# A nanobody interface on maltodextrin glucosidase

The target is maltodextrin glucosidase from Vibrionaceae, in a sequence that may represent a single domain. The binding site spans helices, loops and a little of a strand, and combines aromatic and aliphatic patches with several acidic residues.

Target sequence: MGTNAQFADMVADLHQRDMKIMLDAVYNHTSVDHPWFDRYGRQTEHKGAFNHPDSPYRDFYQFTGDTNDYIGWKGIDSLPKLNFSNPEVQDYIYAGDDAVIKSWLRPPYNIDGWRFDVIHMLGEGKGAKNNAHYVKAFRESAKSVNPDCFILGEHFF

Starting nanobody: QVQLQESGGGLVQAGSSLRLACAATGSVSMILFMGWYRQAPGKQRGMVAIIFRLGTTSYADSVKGRFTISRDNAKNTVYLQMNSLKPEDTATYYCHAESIELSGGPLEVTHYWGQGTQVTVSS

Here is the predicted structure of the unmutated complex.
Amino acid sequence: MGTNAQFADMVADLHQRDMKIMLDAVYNHTSVDHPWFDRYGRQTEHKGAFNHPDSPYRDFYQFTGDTNDYIGWKGIDSLPKLNFSNPEVQDYIYAGDDAVIKSWLRPPYNIDGWRFDVIHMLGEGKGAKNNAHYVKAFRESAKSVNPDCFILGEHFF
Amino acid sequence: QVQLQESGGGLVQAGSSLRLACAATGSVSMILFMGWYRQAPGKQRGMVAIIFRLGTTSYADSVKGRFTISRDNAKNTVYLQMNSLKPEDTATYYCHAESIELSGGPLEVTHYWGQGTQVTVSS
């Protein structure tokens, strides 16, 4: 299993060979097995969002009422959508100084760009309410670190 | 990598206060949130308090109103102020951090643990 330090060394080696690297940015959803969601109750250390309405991760997802109904990407139950209206999610993914989108673009990692996958459904609810705002925010976040970074995105019209 | 160093444990009388500190070093920019867990002998390790990067907190029901988590972003340090301590609070307290781990994908996370600090509350 590689470490972040090993990844940084690999990117530096690629750059020595005049090669570029892009990472896939799949930020619209997580799997049901992700420790935040923990659909099947495998976490012993924290309360996952699915089984515990009082979980600290409950508002990272879009649950309907006080039930276990939640919004999945394209209605797919195995792919629960993240709640981009939550400021902690915004801060973590794109808005904060150390947001995921920014951090991998900086030393020591220095990736050359992002392939923004499945971004057409970032918005609230089942649809893409405010989606253009979030797509723009993702792009602006990456460009704030490296104006020349490669950004490749899929848009669903 | 992230290293976590706890301090502030000890032996106190019931009703007393203690303040735990946990300093994070290493790849601290990758930390998503920090918190405190505790484990008494023969018990499972359980969450005590978590603080997210914007300061949103969560507490176990058993400590609400008595314990307060806070952080100093400049020092990458979280604190647990423990007031009105009870014998039931006796445990090893572990600092915890959740961090991004690239080897599992962009949203994969890794948990880091400190060595633990003993809190003993005598009746």

All structures and binding outcomes here are computational predictions, and none comes from an assay. Residues are numbered sequentially along each chain, without an antibody numbering scheme. Each design is made from the running best and compared with it.

## CDR3 and the adjoining CDR1 surface

The first design changes E to R at position 101 and G to L at position 104, both in CDR3, and the result is improved predicted binding. Binder E101 only grazes target T3 and N4, and R101 finds no stable partner. L104, however, reaches target F7, L23 and W104, where glycine made no lasting contact. Covering this hydrophobic patch plausibly explains the gain, although the mutations are not separated and the pose also shifts. Both are carried forward.

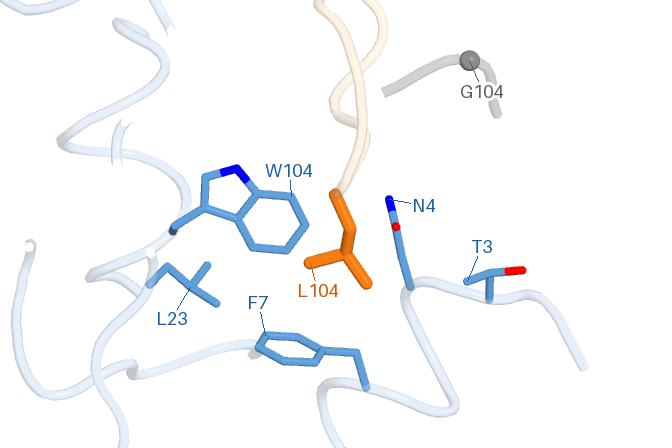
G to L at position 104 beside target F7, L23 and W104, with the old binder laid onto the new pose, the old side chain gray, the new orange and target residues blue. Here and below, any dashes link polar atoms that lie close in one sampled model; the text goes by what most predictions agree on, which may be fewer bonds.

With F to G at position 33 in CDR1 and E to T at position 98 in CDR3, predicted binding is sharply down against the running best. Glycine loses the ring's contact with target Y57, while the shorter threonine loses glutamate's hydrogen bonds to target W36 and Y57. Either loss could be responsible.

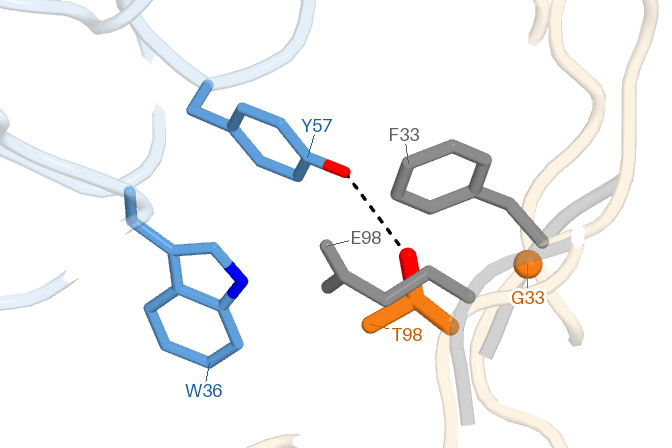
F to G at position 33 and E to T at position 98, with target W36 and Y57.

For the variant with L to D at position 102 and L to W at position 107, modelled affinity falls steeply. Binder D102 keeps a backbone hydrogen bond to target N4 but gives up leucine's contacts with target V100, S103, W104 and Y109. Binder W107 retains target Y27 and Y92 but loses W36, I93 and a backbone bond to H34. A charge in nonpolar surroundings and an oversized ring are both plausible causes.

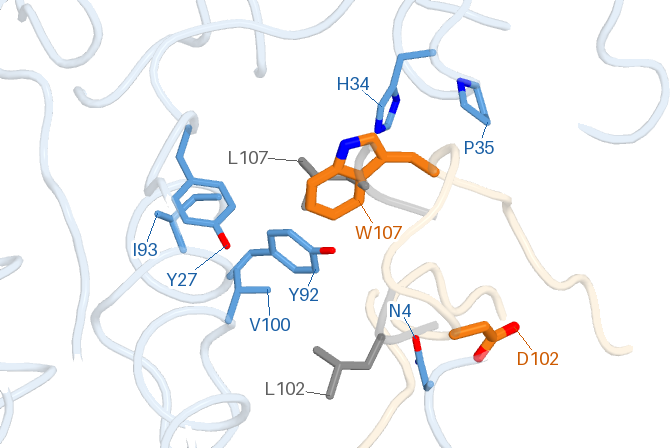
L to D at position 102 and L to W at position 107, with target N4, Y27, Y92 and V100.

The outcome of F to L at position 33 is a predicted gain in binding, and the mutation is kept. Leucine still rests against target Y57, which binder F52 now also contacts, and binder T56 gains a backbone hydrogen bond to target E88. A smaller hydrophobic side chain may let CDR2 settle while preserving the contact that glycine loses.

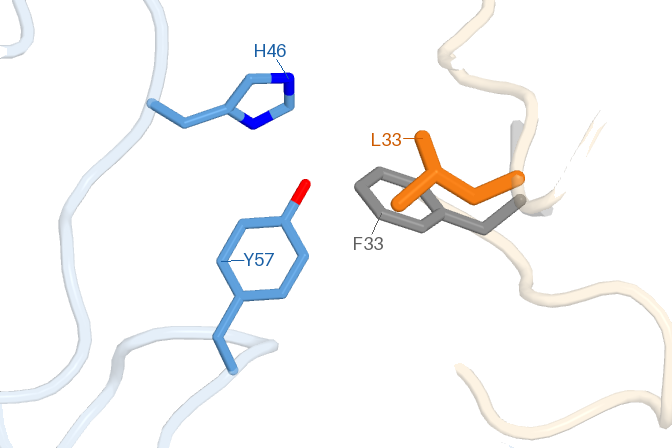
F to L at position 33, with target H46 and Y57.

## The flanks of CDR3 and their neighbours

Changing E to S at position 108 and H to F at position 111 yields better computed binding, and both mutations are retained. Binder S108 makes a backbone hydrogen bond to target Y92, where glutamate had no lasting contact. Binder F111 keeps histidine's contact with target H46 and adds P35. This design cannot apportion the gain between them.

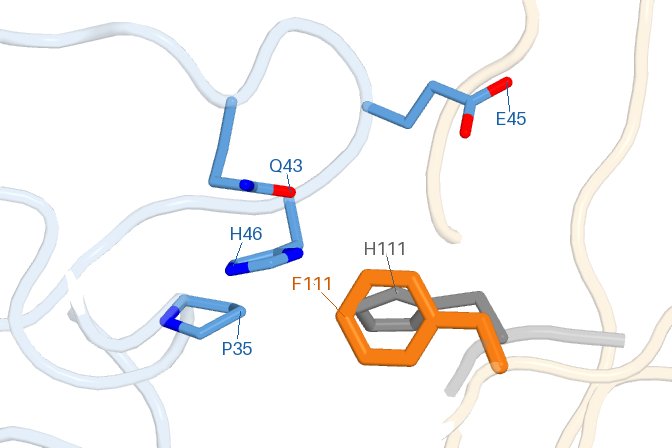
H to F at position 111, with target P35, Q43, E45 and H46.

M to I at position 30 and S to L at position 108 bring predicted binding down. Binder I30 touches target D98 as methionine does, but L108 loses the bond to target Y92 and merely brushes H34. Because that bond involves the backbone, a larger side chain may act by altering the loop's position.

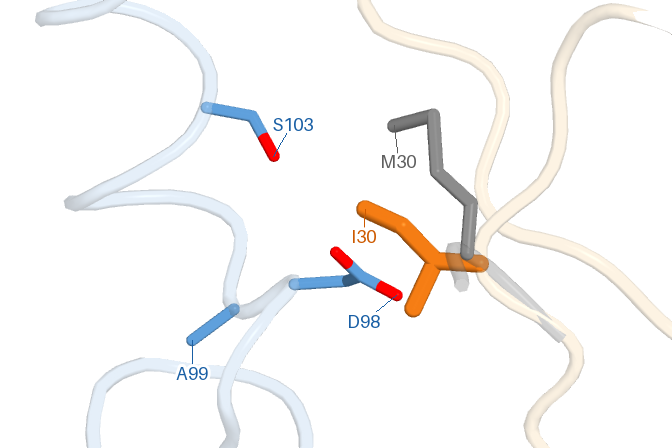
M to I at position 30, with target D98, A99 and S103.

For E to M at position 98 with I to Y at position 100, expected affinity falls. Binder Y100 adds hydrogen bonds to target S103 and the backbone of target D98. Methionine lies against target W36 and Y57 but no longer hydrogen-bonds to them. Losing a carboxylate suited to their NH and OH groups may outweigh the new contacts, though tyrosine's bulk could also contribute.

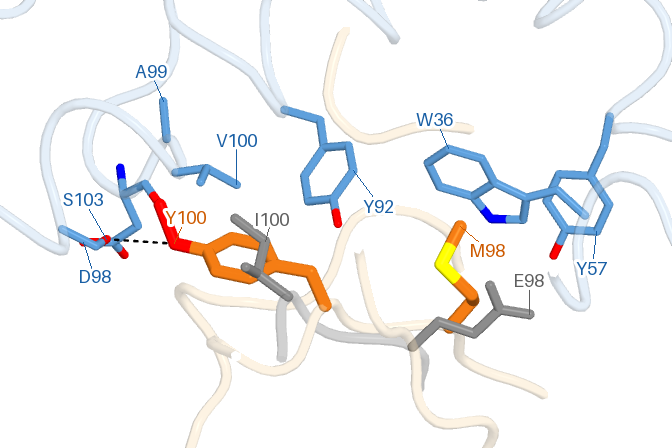
E to M at position 98 and I to Y at position 100, with target W36, Y57, D98 and S103.

The outcome of S to H at position 58, in CDR2, is no real change in predicted binding. Histidine makes fuller contact with target P56 to no evident benefit, so serine stays.

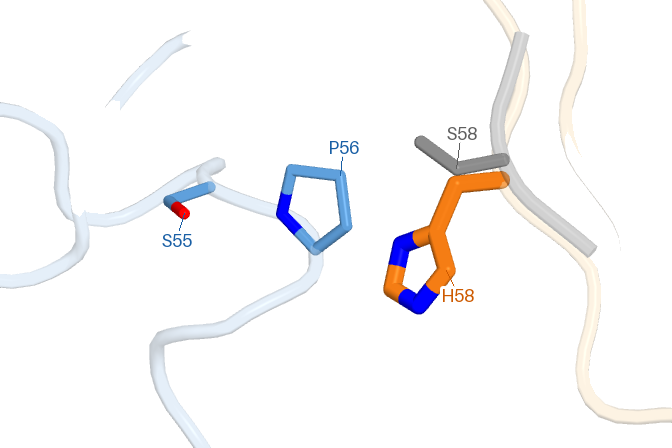
S to H at position 58, with target S55 and P56.

Changing E to R at position 98 and F to Q at position 111 gives much poorer predicted binding. The variant cannot be placed reliably on the target, so its contacts are unknown. Arginine is unsuited to accepting the hydrogen bonds from target W36 and Y57, and glutamine removes the ring beside target P35 and H46, but these explanations remain conjecture.

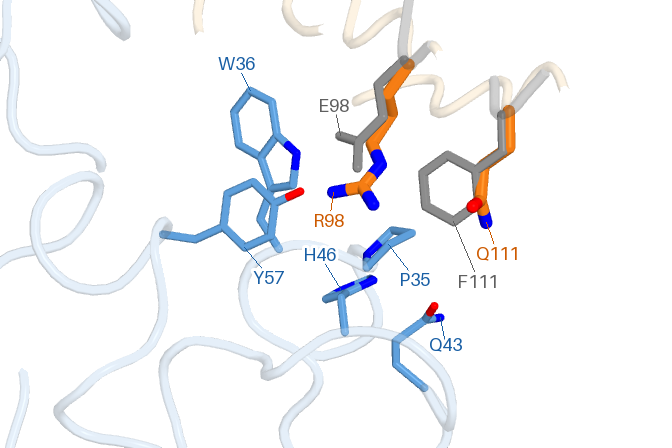
E to R at position 98 and F to Q at position 111, laid onto the earlier pose, with target P35, W36, H46 and Y57.

With M to E at position 30 and S to F at position 108, computed binding is far below the running best. Binder E30 loses contact with target D98, perhaps through charge repulsion. F108, like leucine before it, forfeits the backbone bond to target Y92. Both designs suggest a preference for a small residue at 108, though neither isolates it.

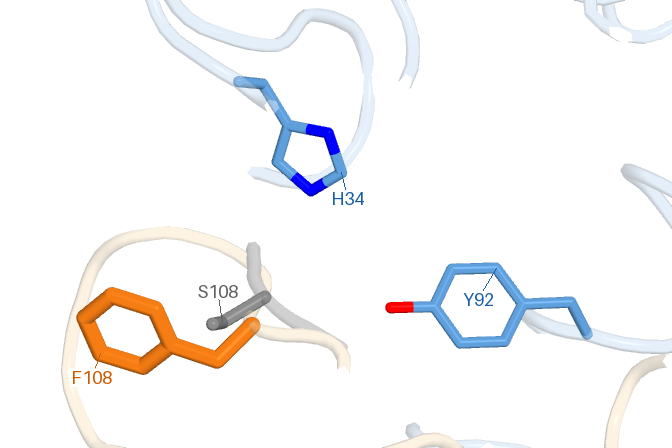
S to F at position 108, with target H34 and Y92.

For S to D at position 29 with V to R at position 109, modelled affinity drops sharply. In CDR1, serine's hydrogen bond to target D98 gives way to a close approach of negative charges, a likely penalty. Binder R109 gains a hydrogen bond to target H46 but leaves H34, and the bond between binder S108 and target Y92 disappears.

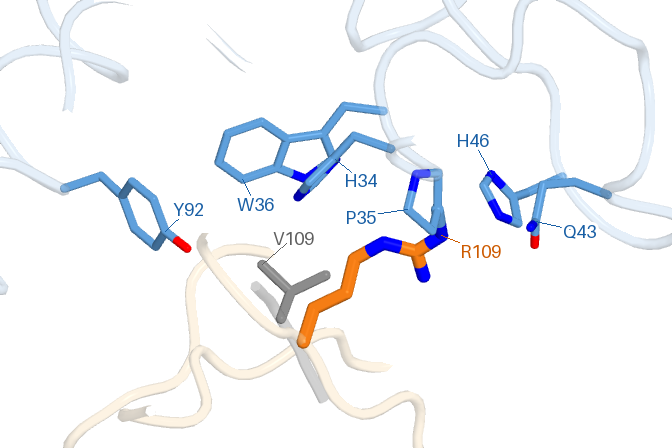
V to R at position 109, with target H34, P35, W36 and H46.

## The CDR3 tip and the other binding loops

The outcome of S to F at position 103 is a large predicted loss of binding. Binder S103 only skims target W104, whereas phenylalanine contacts target G2, T3 and F7. Binder L104 meanwhile loses F7, suggesting that the ring displaces a well-placed neighbour.

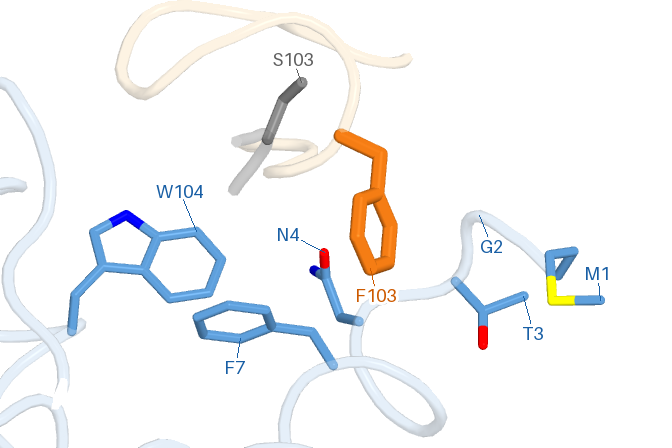
S to F at position 103, with target G2, T3, F7 and W104.

Changing L to I at position 104 and F to G at position 111 leaves predicted binding essentially unaffected, and neither is adopted. Isoleucine keeps target F7 and W104 while losing L23, and glycine abandons target P35 and H46. The contacts do not explain this tolerance, which suggests that the ring at 111 is dispensable.

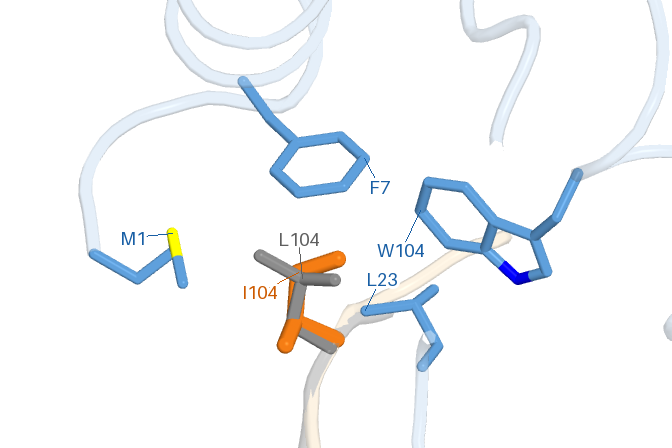
L to I at position 104, with target F7, L23 and W104.

F to Y at position 52 and L to F at position 54, both in CDR2, send computed binding sharply down. Binder Y52 gains a hydrogen bond to the backbone of target P56 but loses Y57, while binder F54 keeps target P87, E88 and D91 and adds a backbone bond to E88. Framework residues Y37 and R45 lose their contacts with target E45, including a salt bridge. The larger side chains may therefore disturb how the whole nanobody sits.

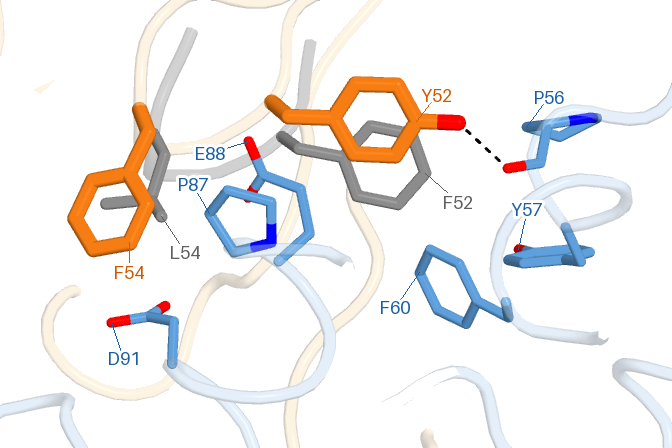
F to Y at position 52 and L to F at position 54, with target P56, Y57, P87 and E88.

For L to N at position 102, predicted affinity falls. Asparagine forms hydrogen bonds to target S103 and W104 but loses V100 and Y109. This single mutation, consistent with the earlier aspartate, suggests that polar bonds do not replace leucine's hydrophobic fit here.

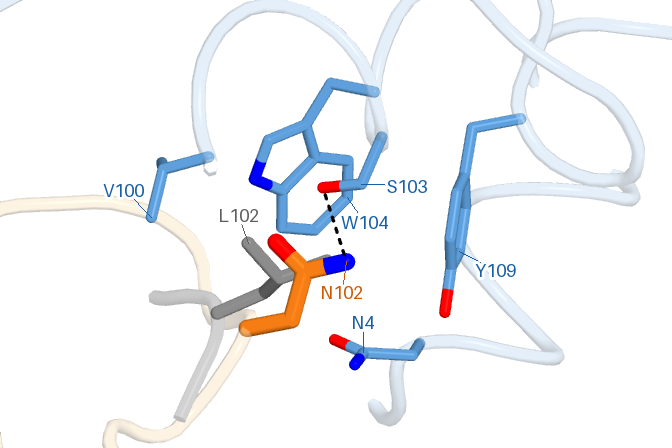
L to N at position 102, with target V100, S103, W104 and Y109.

The outcome of E to I at position 98 with S to Y at position 103 is a large loss of expected binding. No dependable model of the complex emerges. Isoleucine cannot reproduce the hydrogen bonds to target W36 and Y57, and tyrosine may crowd the tip as phenylalanine appears to, but neither effect can be confirmed.

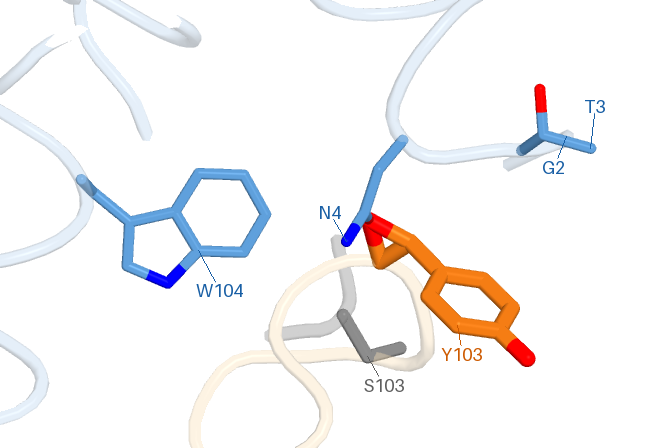
S to Y at position 103, with target G2, T3, N4 and W104.

Changing S to H at position 29 and S to V at position 103 leaves modelled binding about the same, and the running best stands. Binder H29 touches target D98 without serine's hydrogen bond, and V103 only grazes target N4 and W104. That bond seems inessential, and a modest side chain appears tolerable at 103.

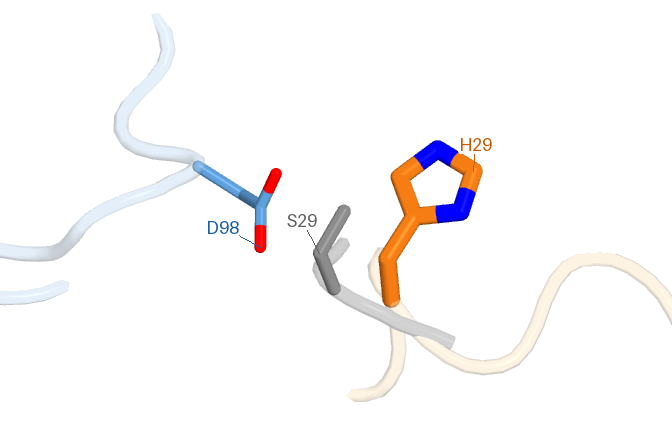
S to H at position 29, with target D98.

## The interface as a whole

The best design carries F to L at position 33, E to R at position 101, G to L at position 104, E to S at position 108 and H to F at position 111. It is predicted to bind far better than the start, and its interface is modelled with confidence.

Final nanobody: QVQLQESGGGLVQAGSSLRLACAATGSVSMILLMGWYRQAPGKQRGMVAIIFRLGTTSYADSVKGRFTISRDNAKNTVYLQMNSLKPEDTATYYCHAESIRLSLGPLSVTFYWGQGTQVTVSS

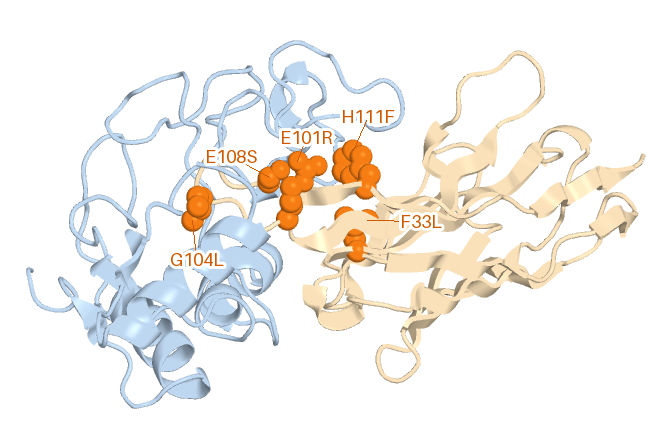
The final complex, with the target pale blue, the binder pale orange and side chains that differ from the start as orange spheres.

The predictions favor aliphatic side chains along CDR3: L102 against target V100, W104 and Y109, leucine or isoleucine at 104 against target F7 and W104, and L107 against target Y27, Y92 and I93. They also favor glutamate at 98, accepting hydrogen bonds from target W36 and Y57. Every design that replaces it fares worse, although each carries another mutation. Leucine is preferred at 33 beside target Y57, and serine probably suits 108. In CDR2, F52 and L54 are best retained, alongside the salt bridge from binder R53 to target D91. Binder positions 58 and 111 appear more permissive.

The predictions disfavor polar residues at binder position 102 and aromatic rings at 103. On evidence from paired mutations, they also disfavor added bulk at 52, 54, 107 and 108, and acidic residues at 29 and 30 near target D98. New contacts bring no predicted benefit in the designs where they displace an existing hydrophobic fit.